User: The target is the NIF system FeS cluster assembly NifU C-terminal domain-containing protein: MREKVEAALQQVRPALLADGGDVQLIDVKDGVVKVKLTGACGGCPMATMTLKGGIERVLKEKVPGVKEVVAV

The starting antibody Fv, with heavy (HC) and light (LC) chains each numbered sequentially, is: VH: QVQLVQSGAEVKKPGASVKVSCKASGYTSPASPLNWMRQAPGQGLEWMGWILELFDMAKYADKFQGRVTFTLDTSISTAYMELSRLRSDDTAVYYCARGKGYAMYFAYWGQGTLVTVSS VL: DVVMTQSPLSLPVTLGQPASISCRSSQSLLDSNGDNFLHWYLQKPGQSPQLLIYKASNRASGVPDRFSGSGSGTDFTLKISRVEAEDVGVYYCMQSDPEPITFGQGTKLEIK

Predicted structure:
Amino acid sequence: MREKVEAALQQVRPALLADGGDVQLIDVKDGVVKVKLTGACGGCPMATMTLKGGIERVLKEKVPGVKEVVAV
Amino acid sequence: QVQLVQSGAEVKKPGASVKVSCKASGYTSPASPLNWMRQAPGQGLEWMGWILELFDMAKYADKFQGRVTFTLDTSISTAYMELSRLRSDDTAVYYCARGKGYAMYFAYWGQGTLVTVSS
Amino acid sequence: DVVMTQSPLSLPVTLGQPASISCRSSQSLLDSNGDNFLHWYLQKPGQSPQLLIYKASNRASGVPDRFSGSGSGTDFTLKISRVEAEDVGVYYCMQSDPEPITFGQGTKLEIK
């Protein structure tokens, strides 16, 4: 499951990296995916809320069993 | 550097719709939201919402929910704002604006589009 | 919605003199990282707004150092150390978190 989550995250990372941000996978457990938003992504409330919500939508679509994404 | 160029002024009757375009030149990140604001004559600024390419998402301020739609044609780097069921108090200059990257403080503004709604 | 209140609404200033504009929010704009989501714009006559200050105290690119921002939480100040003719226009504060994004009413700066 973790490998599928990582692969899905690689699809969104290029846009984040171009603007000085990134997303890192921290943990996958019981359908809950923990991510860390770093750089510019970690310093903007809109980015945190929208990126978490957008990442959650993508992961639920591409990876069966994903229930929730939380940012740490 | 980014330039945002908006479509020209429009005159509409109450009950009609208007569609304002905002074309970007230069690089704009798919993760950078494009915001829409308006300014009634002699008045302050009012936020209408944003559209985000990366996740195909839009957010609308509650006041405009149900009357406004944001769309994006990425093939021509152009965003659109459509406001329906126009009223005379929708007369305003409409602006598109965006920050650098994820920022919600706007370094780049379109020149504005005057929409006049009159009978 | 967060209410942004500016004072004064009209600010006549003699060229070369300092100017100060206040912005107050109905709730704290300070986040857990120490950032204040309060920003300042100048709208010169007949132009689009231009960003002056972001996150309370950071000057945007190309903005002269006579402009400075200060404050935290609910009370913020924009200062111009020496007003020049090109500084004429309407100054707006804007908060960017929470949504909806809201603006102050504007402060019209004029040369007297």

Expert: All structures and outcomes here are computed predictions, not measurements.

User: The first mutant combines HC Tyr27Asn and LC Asp31Tyr. What happens?

Expert: The starting design has no reliable pose, so the original contacts are unknown. Predicted affinity increases, and this mutant becomes the parent. LC Tyr31 in CDR-L1 rests on target Pro45, while HC Asn27 in CDR-H1 makes no consistent contact. Ring packing against proline may help, though neither replacement is tested alone.

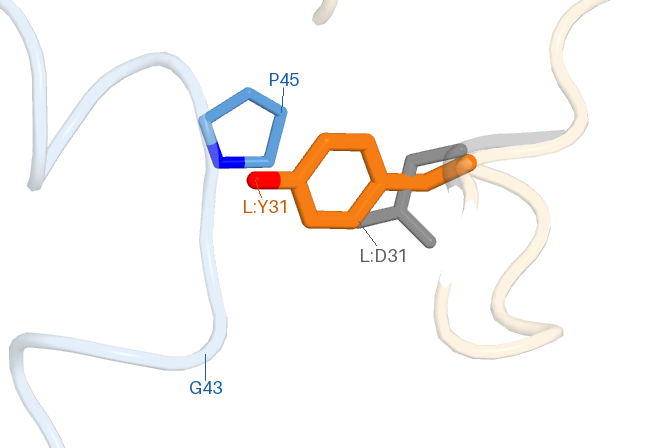
LC Asp31Tyr beside target Gly43 and Pro45, with the old side chain gray, the new one orange and target residues blue. Only one of the repeated predictions is pictured each time, with dashes for its possible hydrogen bonds; only those that persist from model to model count as bonds in the text.

User: What about HC Tyr102His, in CDR-H3?

Expert: The tyrosine hydrogen-bonds to the target's Leu16 backbone and packs against Leu16, Asp19, Gly21, Ala40, Cys41 and Leu51. Predicted affinity decreases sharply, so the parent stays. No dependable pose emerges; histidine may be too polar for this largely nonpolar patch.

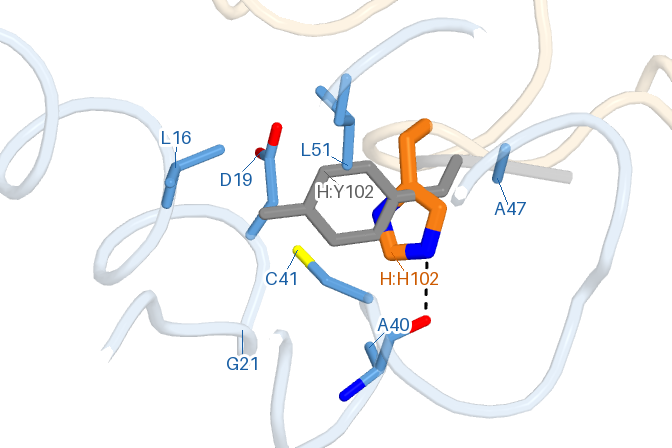
HC Tyr102His with target Leu16, Asp19, Ala40, Cys41 and Leu51.

User: And HC Met104Trp, in the same loop?

Expert: The methionine touches only target Met46. The predicted effect is strongly positive, making this the new parent. Tryptophan reaches target Cys44, Met46, Ala47 and Thr50, so its broad, rigid ring probably covers surface that methionine leaves open.

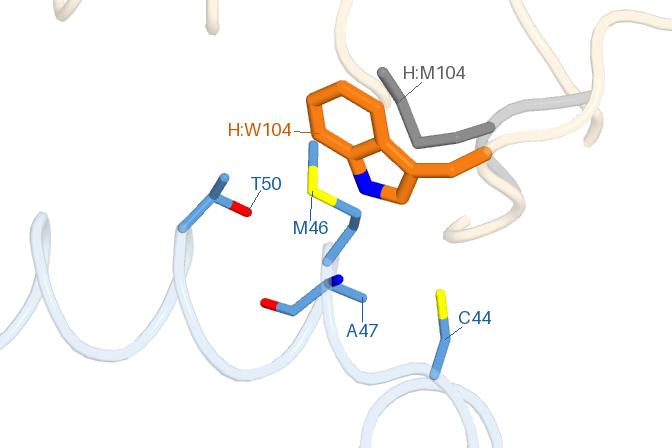
HC Met104Trp with target Cys44, Met46, Ala47 and Thr50.

User: How does HC Tyr102Ser fare with LC Tyr31Asp?

Expert: HC Tyr102 occupies the patch around target Leu16, and LC Tyr31 meets target Pro45. Predicted affinity decreases greatly, and the pair is dropped. The mutant cannot be placed reliably. Trading both rings for small polar groups plausibly removes packing, though their shares cannot be separated.

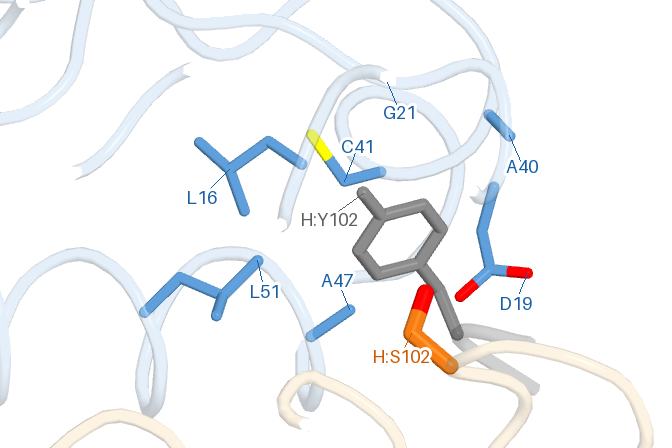
HC Tyr102Ser overlaid on the parent's pose, near target Leu16, Asp19 and Cys41.

User: What does HC Trp50Leu do in CDR-H2?

Expert: The tryptophan lies against target Thr50. The predicted effect is negative, so tryptophan stays. Leucine only grazes that threonine, and HC Met57 shifts from target Gly53 to Thr50. Leucine seems too small to bridge the gap.

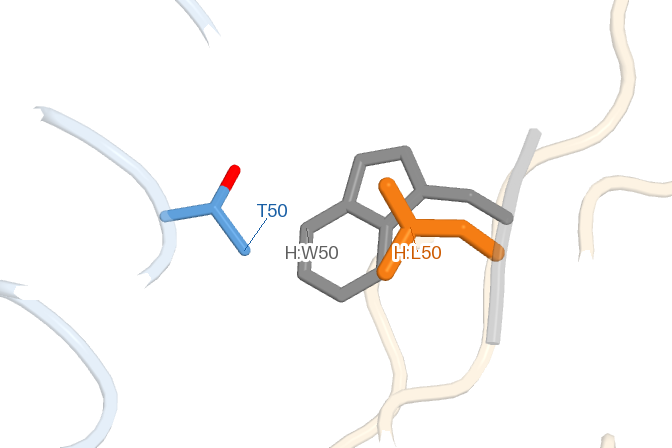
HC Trp50Leu beside target Thr50.

User: Suppose HC Ser29Phe comes with LC Ile101Phe?

Expert: The serine, in CDR-H1, hydrogen-bonds to target Asp19; the isoleucine, in CDR-L3, contacts target Met46. Predicted affinity decreases steeply, and neither is kept. LC Phe101 still meets Met46, but HC Phe29 cannot make the side-chain hydrogen bond and hardly reaches Asp19. HC Met57 also loses target Gly53 and Gly54, and HC Tyr102 its bond to target Leu16, suggesting that added bulk displaces the binder.

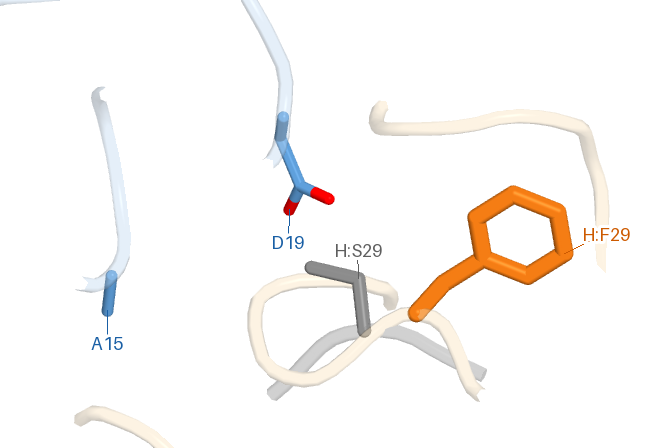
HC Ser29Phe near target Ala15 and Asp19.

User: What about LC Tyr31Asp with LC Glu99Thr?

Expert: The tyrosine rests on target Pro45, and the CDR-L3 glutamate on target Met46 and Met49. Predicted affinity decreases, leaving the parent in place. LC Asp31 merely brushes target Gly43 and Pro45, while LC Thr99 keeps only Met46. LC Asp97 picks up Met46, but HC Trp104 loses target Cys44 and Ala47, and LC Phe37 loses Cys44. The shorter side chains may together loosen this region.

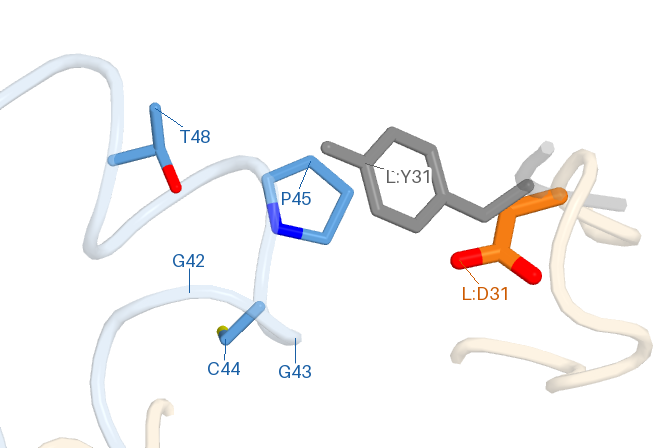
LC Tyr31Asp with target Gly42, Gly43, Cys44 and Pro45.

User: How does HC Tyr102Leu compare?

Expert: The tyrosine has its hydrogen bond to target Leu16 and the surrounding packing. The predicted effect is positive, and this becomes the parent. Leucine keeps only target Asp19, Ala40 and Cys41, so contacts alone do not explain the gain. Given the histidine and serine mutants, nonpolar character may matter more here than the hydrogen bond.

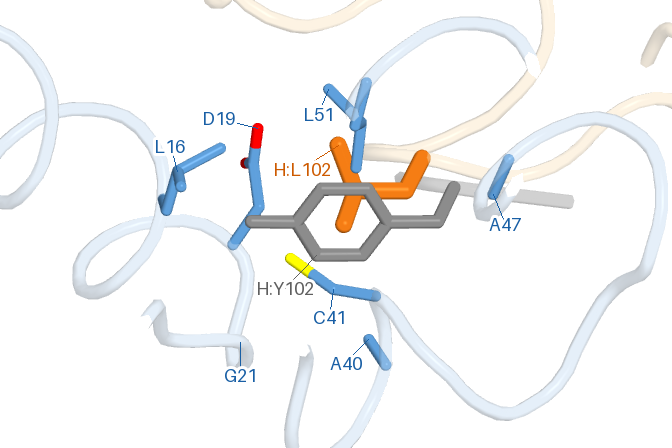
HC Tyr102Leu among target Leu16, Asp19, Ala40, Cys41 and Leu51.

User: And HC Trp104Phe?

Expert: The tryptophan spans target Cys44, Met46, Ala47 and Thr50. Predicted affinity decreases, so the parent stands. Phenylalanine retains just Met46 and Ala47, suggesting that ring size matters beyond simply being aromatic.

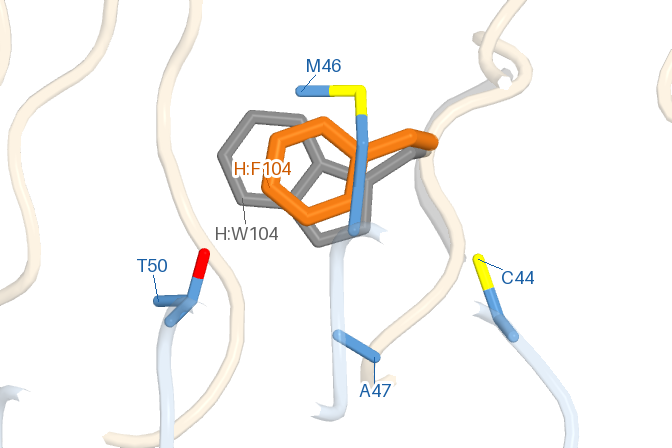
HC Trp104Phe with target Cys44, Met46, Ala47 and Thr50.

User: What follows from LC Asp97Phe, in CDR-L3?

Expert: The aspartate touches target Pro45. Predicted affinity is essentially unchanged, and the parent is retained. Phenylalanine adds target Met46 and Met49, but LC Tyr31 loses target Gly43 and Cys44, and LC Ile101 loses Met46. The gains and losses may cancel.

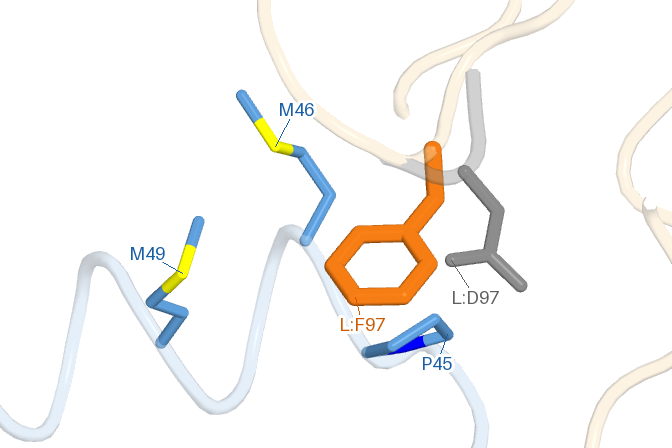
LC Asp97Phe beside target Pro45, Met46 and Met49.

User: What if HC Phe55Asp and HC Met57Gln are combined in CDR-H2?

Expert: The phenylalanine sits against Val12, Leu51, Gly54, Ile55 and Val58 on the target's helices, and the methionine covers target Gly53 and Gly54. The predicted effect is strongly negative, and both replacements are discarded. No trustworthy pose remains. This greasy surface probably offers charged or polar groups little in return for shedding water.

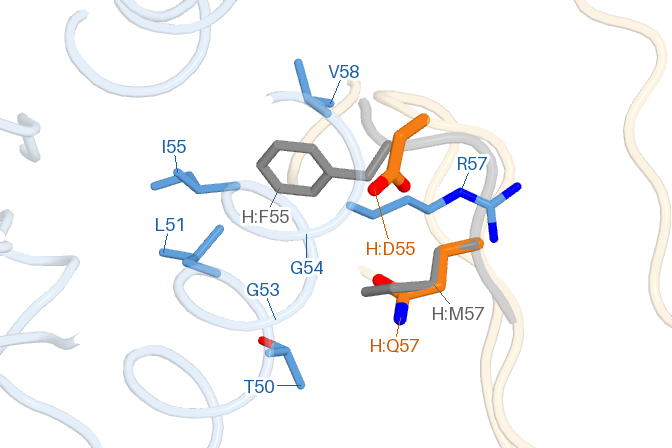
HC Phe55Asp and Met57Gln overlaid on the parent's pose, near target Leu51, Gly53, Gly54, Ile55 and Val58.

User: How about HC Trp104Met with LC Tyr31Phe?

Expert: The tryptophan covers the patch around target Met46, while the tyrosine contacts target Gly43, Cys44 and Pro45. Predicted affinity decreases markedly, so the parent continues. The pose is too uncertain to assign contacts. The earlier comparison at HC 104 implicates tryptophan's loss, while the role of the tyrosine hydroxyl remains unresolved.

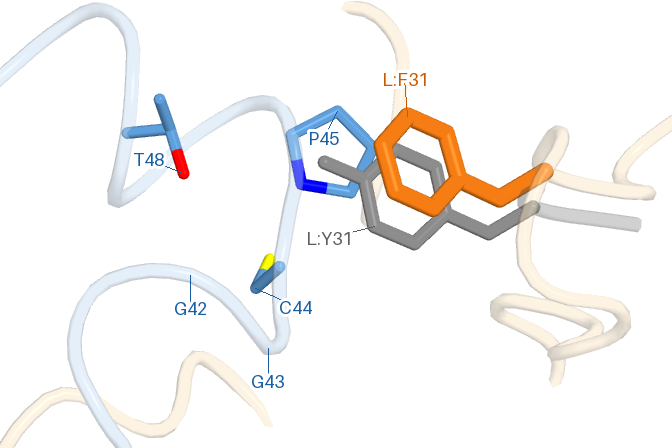
LC Tyr31Phe with target Gly43, Cys44 and Pro45.

User: And LC Ser96Val, in CDR-L3?

Expert: The serine only skims target Pro45 and Met46. The predicted effect is about neutral, and serine stays. Valine packs against Met46, but LC Ile101 loses that contact and LC Tyr31 loses target Gly43, apparently an even trade.

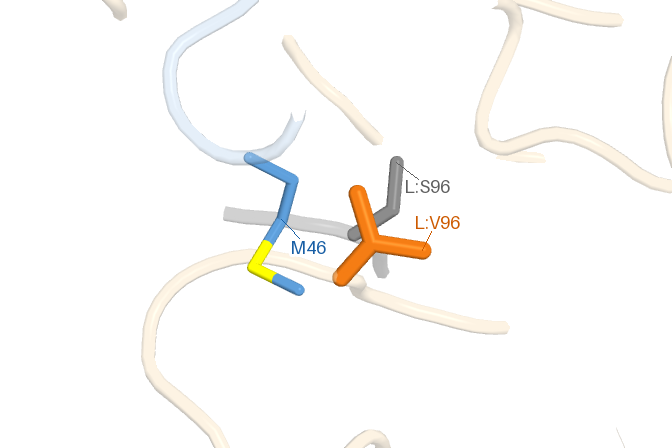
LC Ser96Val beside target Met46.

User: What does LC Asp97Phe do alongside LC Pro98Thr?

Expert: The aspartate meets target Pro45, and the proline lightly touches target Met46. Predicted affinity increases, and both replacements enter the parent. The new residues make much the same contacts, leaving the gain unexplained. Since LC Asp97Phe alone is neutral, removing proline's backbone constraint may help the loop settle, with or without a contribution from phenylalanine.

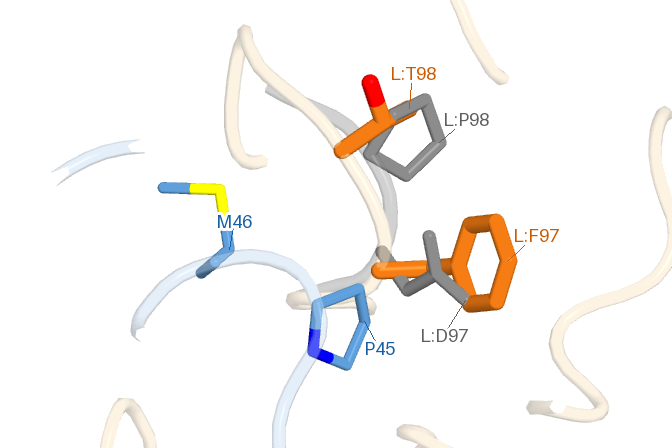
LC Asp97Phe and Pro98Thr with target Pro45 and Met46.

User: What about HC Gly101Ser with HC Trp104Met?

Expert: The CDR-H3 glycine scarcely reaches target Asp19; the tryptophan spans target Cys44, Met46, Ala47 and Thr50. The predicted effect is large and negative, so neither carries forward. HC Ser101 presses on Asp19, while HC Met104 keeps only Met46. HC Leu102 moves from target Asp19 to Leu51, and LC Glu99 loses target Met49. Lost tryptophan packing likely contributes, and serine may crowd the loop.

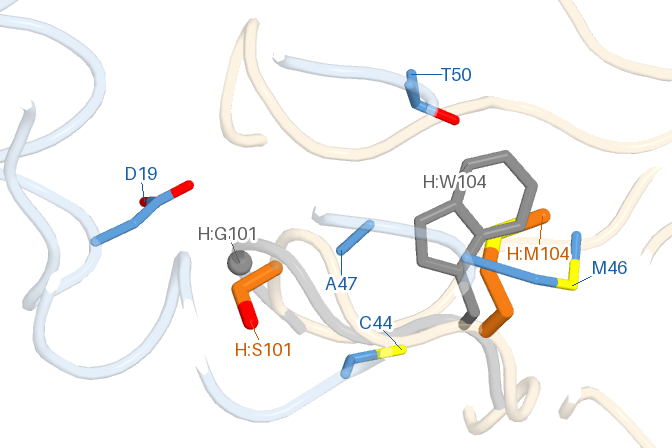
HC Gly101Ser and Trp104Met with target Asp19, Cys44, Met46, Ala47 and Thr50.

User: Which design is best overall?

Expert: It carries HC Tyr27Asn, Tyr102Leu and Met104Trp with LC Asp31Tyr, Asp97Phe and Pro98Thr. Predicted affinity increases greatly over the start, and the interface is modelled with confidence.

Its sequence is: VH: QVQLVQSGAEVKKPGASVKVSCKASGNTSPASPLNWMRQAPGQGLEWMGWILELFDMAKYADKFQGRVTFTLDTSISTAYMELSRLRSDDTAVYYCARGKGLAWYFAYWGQGTLVTVSS VL: DVVMTQSPLSLPVTLGQPASISCRSSQSLLYSNGDNFLHWYLQKPGQSPQLLIYKASNRASGVPDRFSGSGSGTDFTLKISRVEAEDVGVYYCMQSFTEPITFGQGTKLEIK

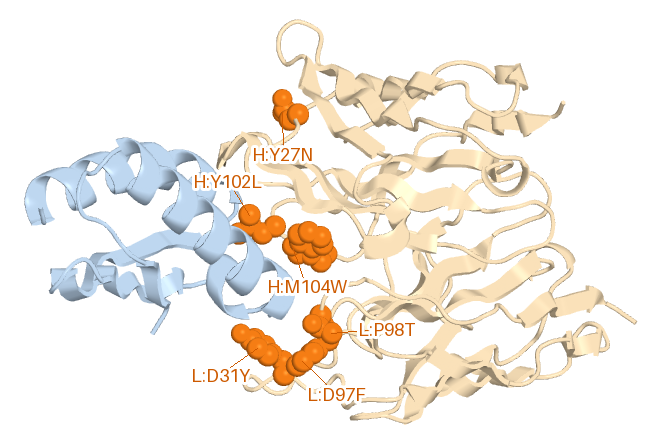
The final complex, with the target pale blue, the binder pale orange and side chains differing from the start as orange spheres.

User: What does this target want from a binder?

Expert: The predictions favor mostly nonpolar packing. In CDR-H3, that means tryptophan at HC 104 over target Cys44, Met46, Ala47 and Thr50, and leucine ahead of tyrosine at HC 102. In CDR-H2, they favor bulky HC Trp50 and the hydrophobic pair HC Phe55 and Met57 against the target's helices. LC Tyr31, Phe37 and Phe97 set rings around target Pro45, while LC Glu99 and Ile101 meet target Met46.

Modelled hydrogen bonds complete the interface: HC Ser29 to target Asp19, the HC Asp56 backbone to target Arg57, and LC Asn33 to the target's Gly43 backbone.

The predictions disfavor shrinking either HC tryptophan or putting histidine at HC 102. Paired replacements also caution against polar residues at HC 55 and 57, aspartate at LC 31, and extra bulk at HC 29 and LC 101. Added CDR-L3 contacts bring no predicted benefit when neighboring residues lose theirs.